Tuning a nanobody against a viral tail assembly chaperone

An arginine, able to donate hydrogen bonds to a visiting loop, stands out among the helices that form this site on a tail assembly chaperone from a viral metagenome. The sequence used may be just one domain of the protein.

Target: MPRLTIDLEKSLYPPIEVEIDGKIFVLKKVTQKMLKKIGQLDEEIPKGNLEAAWERLEVLFGPHKIFSNLDIFQVGQIIGFVIKSIMTTDKEEKKASRPEEKKSLS

Starting nanobody: QVQLVESGGGLVQAGGSLRLSCAASRSILSSHNVGWYRQAPGKQRELVADIRAFLGIKYADSVKGRFTIARDNAKNTAYLQMNSLKPEDTAVYYCNARDYGFPGLGLWGQGTQVTVSS

Predicted structure:
């Protein structure tokens, strides 16, 4: 009898790693709740809520005192790398099924 | 330095269709959210459609079911297919791209005029 078993503690492979001043932060799992929160924070930054830029790090890696030592450019570099890494893996699987299917039906 | 160039605007009768293109001068769309905004004379610029990495595609309520946003990262181009056009859709349409890490530093095109006659 086939069975799928899900380990809630593991899903991202390979994990995404960021090194800040010698300390390594590891993103092992990305949930829908995390992605929604990141997207909401991204919409706050253009409105002038610049603290939302740093909050994205806490959503991904949990709170850490070293984050307050980063400037907004450094935060942007870290977040851009992480998001691009997530999107590159997902893009390869989703590219074949999303917009082309809708266009071919119309 | 990255530039966004819109094209495909013009004059069209109500009920007609147009396809707008936004070409980026460098291969950047794999690392950017991309969207379309519009501004009619005397009005504030408003979001029309946005491809967001984690919140999916968002459309303004006034265009849902009529407009479709798409992107082709290999061609470095985003598109806005506009069907069932109404006079109320008359505006300058702007492409906007926002780096995933720096959403407050959006890149804007110069805009393309869309005019829908009744």
């Amino acid at each position: 009898m086939p069975r799928l078993t899900i380990d809630l503690e593991k899903s991202l492979y390979p994990p995404i790693e960021v090194e800040i001043d010698g300390k390594i932060f590891v993103l092992k799992k990305v949930t829908q709740k995390m992605l929604k929160k990141i997207g909401q924070l991204d919409e706050e930054i253009p409105k002038g809520n610049l603290e939302a830029a740093w909050e994205r790090l806490e959503v991904l890696f949990g709170p850490h005192k070293i984050f307050s030592n980063l400037d907004i450019f450094q935060v942007g570099q870290i977040i851009g790398f992480v998001i691009k890494s997530i999107m590159t893996t997902d893009k390869e699987e989703k590219k074949a099924s999303r917009p082309e299917e809708k266009k071919s039906l119309s | 330095q990255v530039q966004l160039v819109e094209s495909g605007g013009g004059l069209v009768q109500a009920g007609g269709s147009l396809r707008l293109s936004c070409a980026a001068s460098r291969s950047i769309l794999s690392s950017h959210n991309v969207g379309w905004y519009r501004q009619a004379p005397g009005k504030q610029r408003e979001l029309v459609a946005d491809i967001r990495a984690f919140l999916g595609i968002k459309y303004a309520d006034s265009v849902k079911g009529r407009f479709t946003i798409a992107r082709d990262n290999a061609k470095n181009t985003a598109y806005l297919q506009m069907n069932s056009l109404k006079p109320e859709d008359t505006a300058v349409y702007y492409c906007n791209a926002r780096d995933y890490g720096f959403p407050g530093l959006g890149l804007w095109g110069q805009g393309t005029q869309v005019t829908v006659s009744s």

Nothing here is measured in a lab: every structure and every effect is a computed prediction. Numbering runs sequentially along each chain, without an antibody scheme. All changes are in the nanobody, and each design is built on and compared with the best so far, the incumbent. Initially, CDR2 reaches target Glu43 and a greasy patch including Leu35 and Ile83, while CDR3 meets target Arg56 and the surrounding helices.

1. We start with p.Ser31Asp in CDR1, plus p.Ala53Leu and p.Ile57Thr in CDR2. Ser31 grazes target Lys84, Ala53 grazes target Ile83 and Met87, and Ile57 has no steady partner. The trio likely disfavors complex formation strongly and is dropped. No reliable pose emerges. Leucine may be too bulky at 53, but the old contacts are too light to explain much.

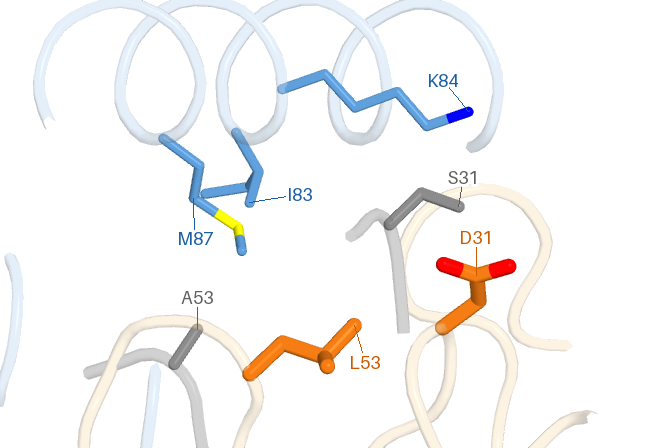
p.Ala53Leu and p.Ser31Asp near target Ile83, Lys84 and Met87, with old side chains gray, new ones orange and target residues blue. These views use one predicted model apiece and draw its polar contacts as dashes; the text goes by what most predictions agree on, which may be fewer bonds.

2. Next come p.Tyr100Gly and p.Gly104Tyr in CDR3. Tyr100 rests on target Ile83, Lys84 and Met87, and its backbone hydrogen-bonds to target Arg56; Gly104 skims target Ile45 and Pro46. When it comes to this pair, predicted binding gets much worse, so the incumbent stays. The model cannot place the nanobody with confidence. Glycine at 100 plausibly leaves a hydrophobic surface uncovered and loosens the loop.

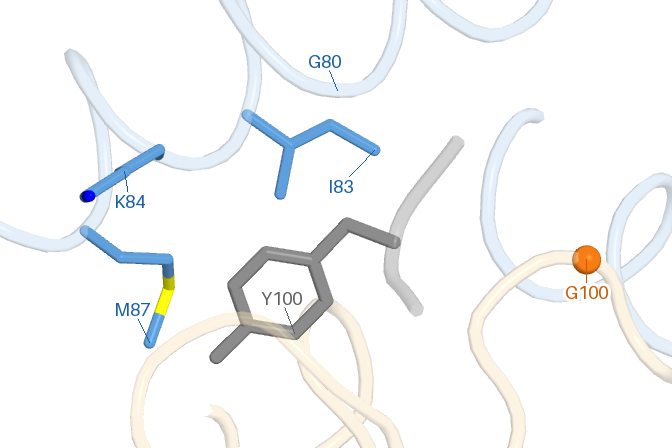
p.Tyr100Gly, overlaid on the earlier pose, near target Ile83, Lys84 and Met87.

3. p.Leu55Lys replaces the leucine lying on target Gly39, and p.Tyr100Gln replaces the ring on target Ile83, Lys84 and Met87. What they do to modelled binding is weaken it sharply, and neither is kept. There is no dependable pose. Both introduce flexible, polar side chains, and glutamine is probably a poor substitute for a broad aromatic face.

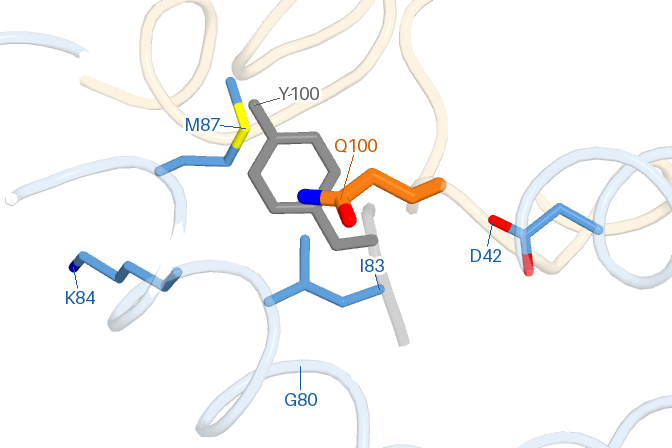
p.Tyr100Gln, overlaid on the earlier pose, beside target Ile83, Lys84 and Met87.

4. This design combines p.Arg52His, p.Tyr100Phe and p.Gly104Phe. Arg52 forms a salt bridge with target Glu43, Tyr100 covers target Ile83, Lys84 and Met87, and Gly104 hardly reaches target Ile45 and Pro46. If these are introduced, the predicted verdict is improvement, and all three enter the incumbent. His52 hydrogen-bonds to target Asp42, while the nanobody's Lys58 takes over the Glu43 salt bridge. Phe100 retains only target Ile83, and Phe54 loses target Ile86, but Phe104 now sits against target Ile45 and Ile72. Burying those isoleucines may outweigh the losses, though no change is tested alone.

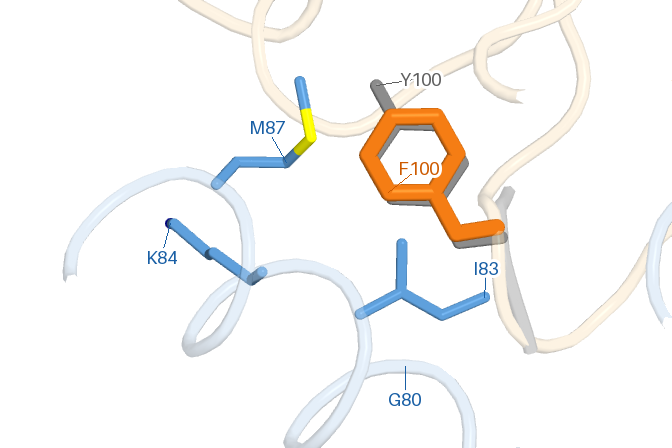
p.Tyr100Phe beside target Gly80, Ile83, Lys84 and Met87.

5. Here the changes are p.Asp99Trp and p.Gly101Ser. Asp99 brushes target Gly80, and the Gly101 backbone hydrogen-bonds to target Arg56. The pair likely disfavors complex formation heavily and is discarded. No convincing pose is found. Position 101 may need glycine's small size or backbone freedom, although the large tryptophan could also be responsible.

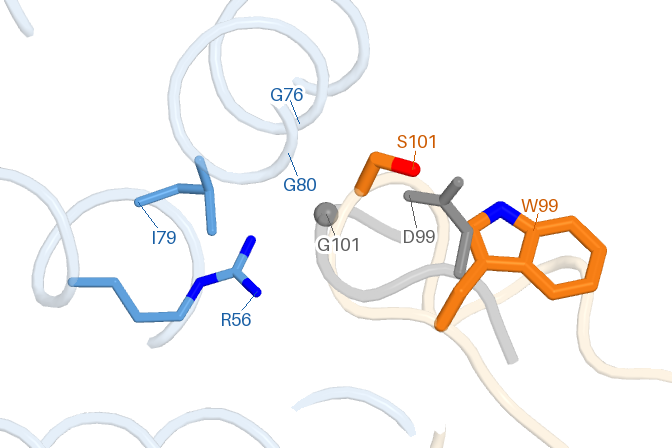
p.Gly101Ser and p.Asp99Trp near target Arg56, Gly76 and Gly80.

6. Consider p.Leu55Val with p.Phe102Gln. Leu55 now contacts target Gly39 and Glu43, and Phe102 lies across target Phe73, Gly76 and Gln77. With these changes, computed binding gets far worse, and the incumbent stands. In a shifted pose, Val55 only grazes Gly39, Gln102 loses Gln77, and the nanobody's Pro103 leaves target Asp42. Phe54 and Phe104 gain target Ile86 and Phe73, respectively. A helix glycine exposes a flat patch, which a ring presumably covers better than an amide does.

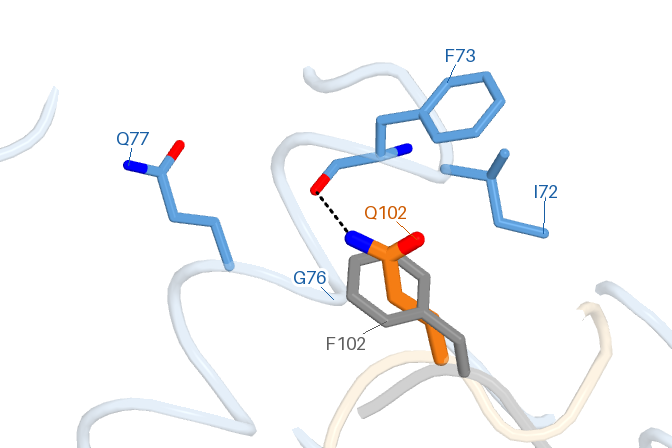
p.Phe102Gln beside target Phe73, Gly76 and Gln77.

7. p.Phe54Ile and p.Phe100Ile exchange two rings for branched side chains. Phe54 touches target Leu35, Ile38 and Ile83, and Phe100 touches Ile83 too. Their predicted effect on binding is to weaken it greatly, so both are left behind. The pose moves, yet Ile54 keeps the same partners, Ile100 adds target Met87, and Phe104 adds target Phe73. The contacts do not explain this result.

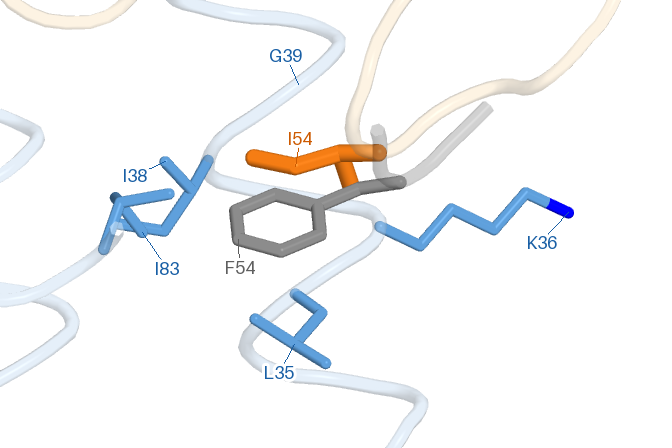
p.Phe54Ile beside target Leu35, Ile38 and Ile83.

8. Now take p.Phe54Val and p.Asp99Glu. Phe54 sits on target Leu35, Ile38 and Ile83, while Asp99 just reaches target Gly80. With both introduced, the computed verdict is improvement, making this the incumbent. Val54 keeps only Leu35, and Glu99 has no steady partner. However, the nanobody shifts, bringing His52, Pro103 and Phe104 against target Asp42, Pro46 and Phe73, respectively. A smaller residue at 54 may let both loops settle better, though the previous design suggests that shrinking it is no guarantee.

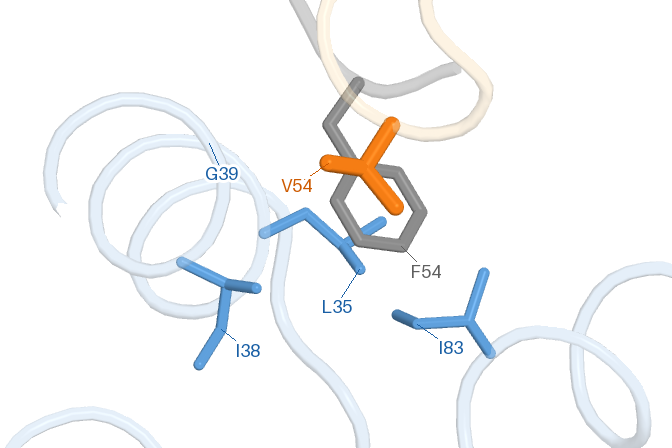
p.Phe54Val beside target Leu35, Ile38 and Ile83.

9. p.His52Arg restores the original arginine, alongside p.Ala53Pro. His52 touches and hydrogen-bonds to target Asp42; Ala53 skims target Ile83 and Met87. Together they likely disfavor complex formation by a wide margin, and neither stays. Arg52 merely grazes target Gly39, without regaining its salt bridge. As the pose shifts, Pro53 and Val54 meet target Met87, but Val54 loses target Leu35 and Leu55 loses target Gly39 and Glu43. Framework Tyr37 and Leu47 instead reach target Lys47 and Glu43, respectively. Proline may be distorting CDR2.

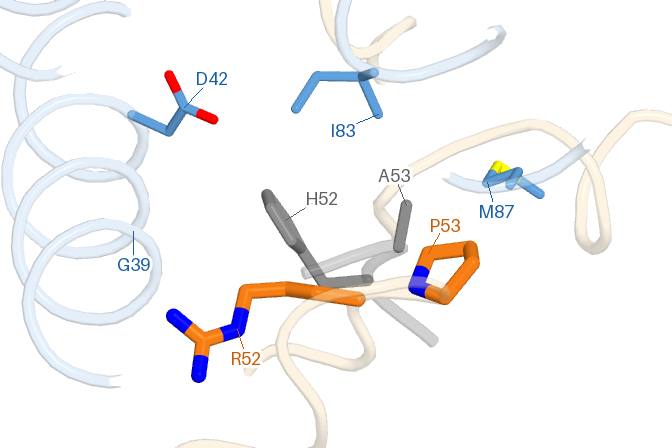
p.His52Arg and p.Ala53Pro near target Gly39, Asp42, Ile83 and Met87.

10. This design carries p.Leu55Gly, p.Lys58Leu and p.Phe102Met. Leu55 contacts target Gly39 and Glu43, Lys58 pairs with that glutamate, and Phe102 covers target Phe73, Gly76 and Gln77. For this set, expected binding gets much worse, and the incumbent remains. The pose becomes uncertain. Leucine cannot form a salt bridge and methionine lacks a flat ring, so either could contribute.

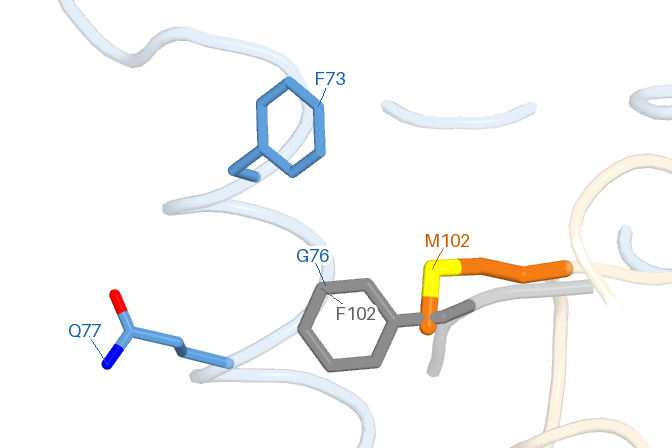
p.Phe102Met, overlaid on the earlier pose, near target Phe73, Gly76 and Gln77.

11. p.Leu55Tyr and p.Gly101Phe add rings where Leu55 meets target Gly39 and Glu43 and where Gly101 bonds to target Arg56. What they do to predicted binding is weaken it severely, so they are dropped. No trustworthy pose results. With its backbone so near the target, position 101 probably has little room for a side chain.

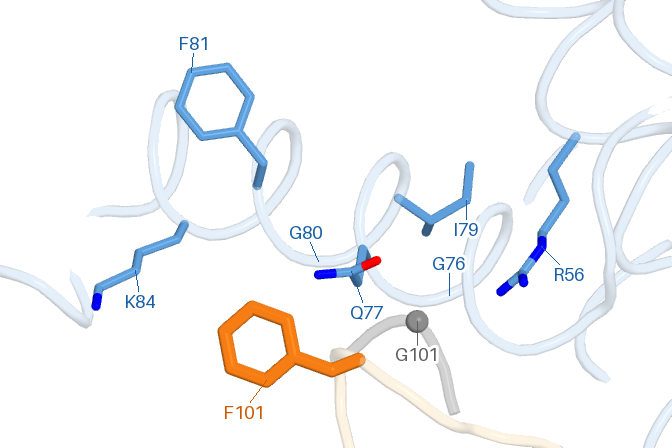
p.Gly101Phe near target Arg56, Gly76, Ile79 and Gly80.

12. Next are p.Phe100Met, p.Phe102Leu and p.Pro103Ser. On the target, Phe100 currently touches Ile83 and Lys84; Phe102 touches Phe73, Gly76 and Gln77; and Pro103 touches Asp42, Ile45 and Pro46. If all three go in, the modelled verdict is major impairment, leaving the incumbent in place. The nanobody has no confident placement. Losing two rings and a rigid proline may cost CDR3 both contact surface and shape.

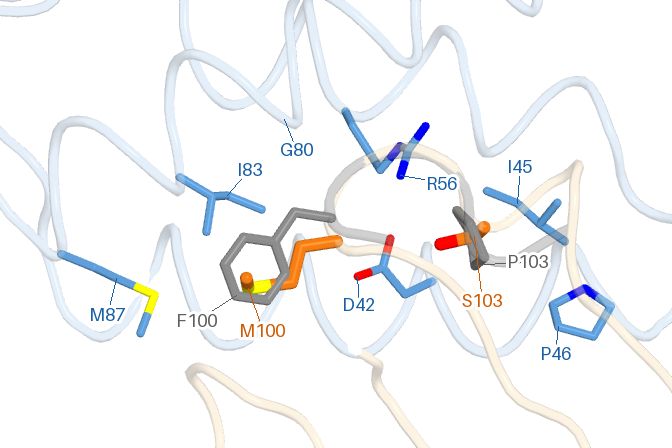
p.Pro103Ser and p.Phe100Met near target Asp42, Ile45, Pro46 and Ile83.

13. Here p.Ala53Leu is paired with p.Phe102Met. Ala53 lightly touches target Ile83 and Met87, and Phe102 spans target Phe73, Gly76 and Gln77. This combination likely disfavors complex formation strongly and is not retained. No reliable pose appears. Crowding at 53 and loss of the ring at 102 are both plausible, but neither is isolated.

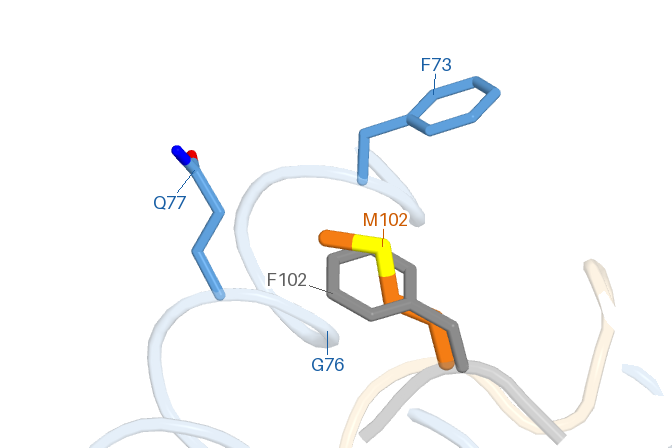
p.Phe102Met near target Phe73, Gly76 and Gln77.

14. Take p.Leu55Asn, p.Phe100Leu and p.Gly101Tyr. The outgoing leucine meets target Gly39 and Glu43, the phenylalanine meets target Ile83 and Lys84, and the glycine bonds to target Arg56. When it comes to these three, predicted binding gets far worse, and the incumbent holds. The model settles on no clear pose. As with serine and phenylalanine there, a side chain at 101 may disrupt the close backbone approach.

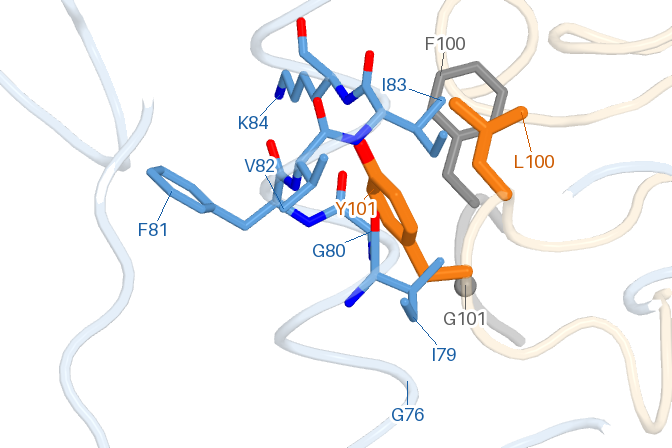
p.Gly101Tyr and p.Phe100Leu, overlaid on the earlier pose, near target Gly76, Gly80, Ile83 and Lys84.

15. p.Leu55Ser and p.Phe100Trp replace the leucine on target Gly39 and Glu43 and the phenylalanine on target Ile83 and Lys84. What they do to computed binding is strengthen it, and both join the incumbent. The pose adjusts: Ser55 touches target Lys36, and Trp100 spreads across target Ile83, Lys84 and Met87. His52, Val54 and Lys58 gain packing against target Gly39, Ile86 and Glu43, respectively. The larger ring plausibly buries more nonpolar surface while serine lets CDR2 reseat, but the credit belongs to the pair.

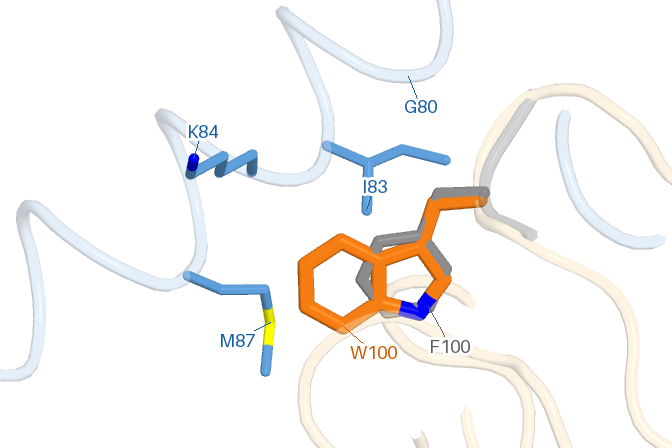
p.Phe100Trp beside target Ile83, Lys84 and Met87.

16. Now come p.Phe102Gly and p.Pro103Ile. Phe102 covers target Phe73, Gly76 and Gln77, and Pro103 rests on target Asp42, Ile45 and Pro46. With these introduced, the expected verdict is severe impairment, so the incumbent stays. In the shifted pose, Gly102 only brushes target Arg56, Ile103 meets target Ile45 and Ile72, and Val54 gains target Ile38. Those gains apparently cannot offset the missing ring and a more flexible loop.

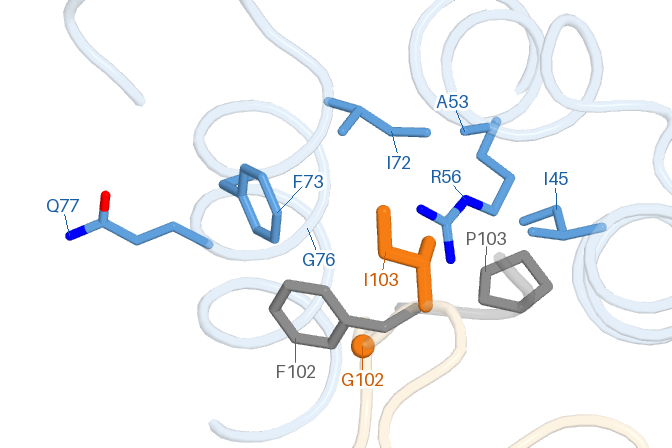
p.Pro103Ile and p.Phe102Gly near target Ile45, Arg56, Ile72 and Phe73.

17. p.Phe102Pro and p.Phe104Met replace the rings on either side of Pro103. Phe102 contacts target Phe73, Gly76 and Gln77; Phe104 contacts target Ile45, Ile72 and Phe73. The pair likely disfavors complex formation greatly and is set aside. There is no credible pose. Target Phe73 loses both aromatic partners, and consecutive prolines may reshape the loop.

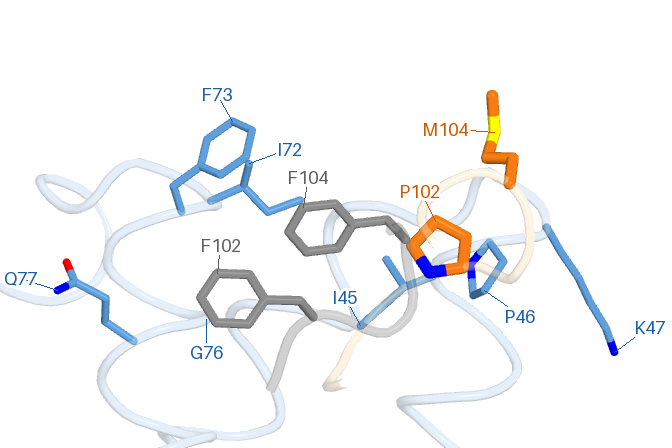
p.Phe104Met and p.Phe102Pro, overlaid on the earlier pose, near target Ile45, Ile72, Phe73 and Gly76.

18. This design has p.Phe102Glu, p.Pro103Phe and p.Phe104Tyr. The outgoing phenylalanines share target Phe73, while Pro103 lies on target Asp42, Ile45 and Pro46. With this trio, modelled binding gets much worse, and none is kept. The pose is again unresolved. A charge and a hydroxyl may be costly to bury on this largely nonpolar surface, and phenylalanine may crowd the proline's place.

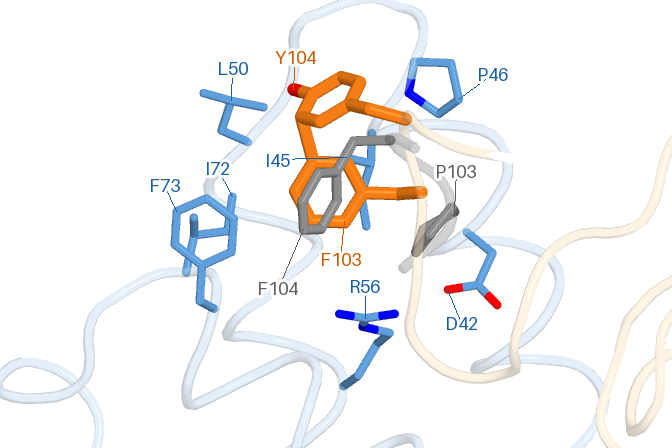
p.Pro103Phe and p.Phe104Tyr near target Asp42, Ile45, Pro46 and Ile72.

The overall best is design 15, which has a confident modelled interface and is predicted to bind far better than the start. It carries p.Arg52His, p.Phe54Val, p.Leu55Ser, p.Asp99Glu, p.Tyr100Trp and p.Gly104Phe.

Final nanobody: QVQLVESGGGLVQAGGSLRLSCAASRSILSSHNVGWYRQAPGKQRELVADIHAVSGIKYADSVKGRFTIARDNAKNTAYLQMNSLKPEDTAVYYCNAREWGFPFLGLWGQGTQVTVSS

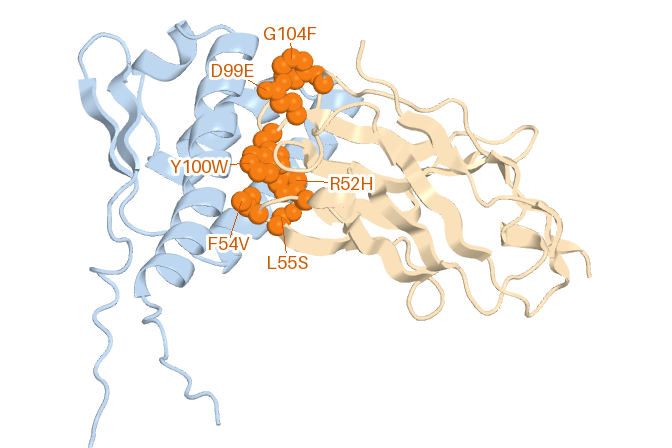
The whole final complex, with the target pale blue, the nanobody pale orange and side chains that differ from the start as orange spheres.

So what does this target want? In CDR3, the predictions favor an aromatic residue at 100, tryptophan in the best design, over target Ile83, Lys84 and Met87. They favor Gly101 for its backbone bond to target Arg56, then Phe102 on target Phe73, Gly76 and Gln77. Pro103 suits target Asp42, Ile45 and Pro46, and Phe104 covers target Ile45, Ile72 and Phe73.

In CDR2, they favor His52 bonded to target Asp42 and Lys58 paired with target Glu43. Between these sit compact residues: Ala53 by target Met87, Val54 on target Leu35, Ile83 and Ile86, and Ser55 by target Lys36.

The predictions argue against nonaromatic residues at 100, leucine or proline at 53, and replacing Gly101, Phe102 or Pro103. Since every design combines changes, each preference is an inference from the pattern rather than an isolated effect.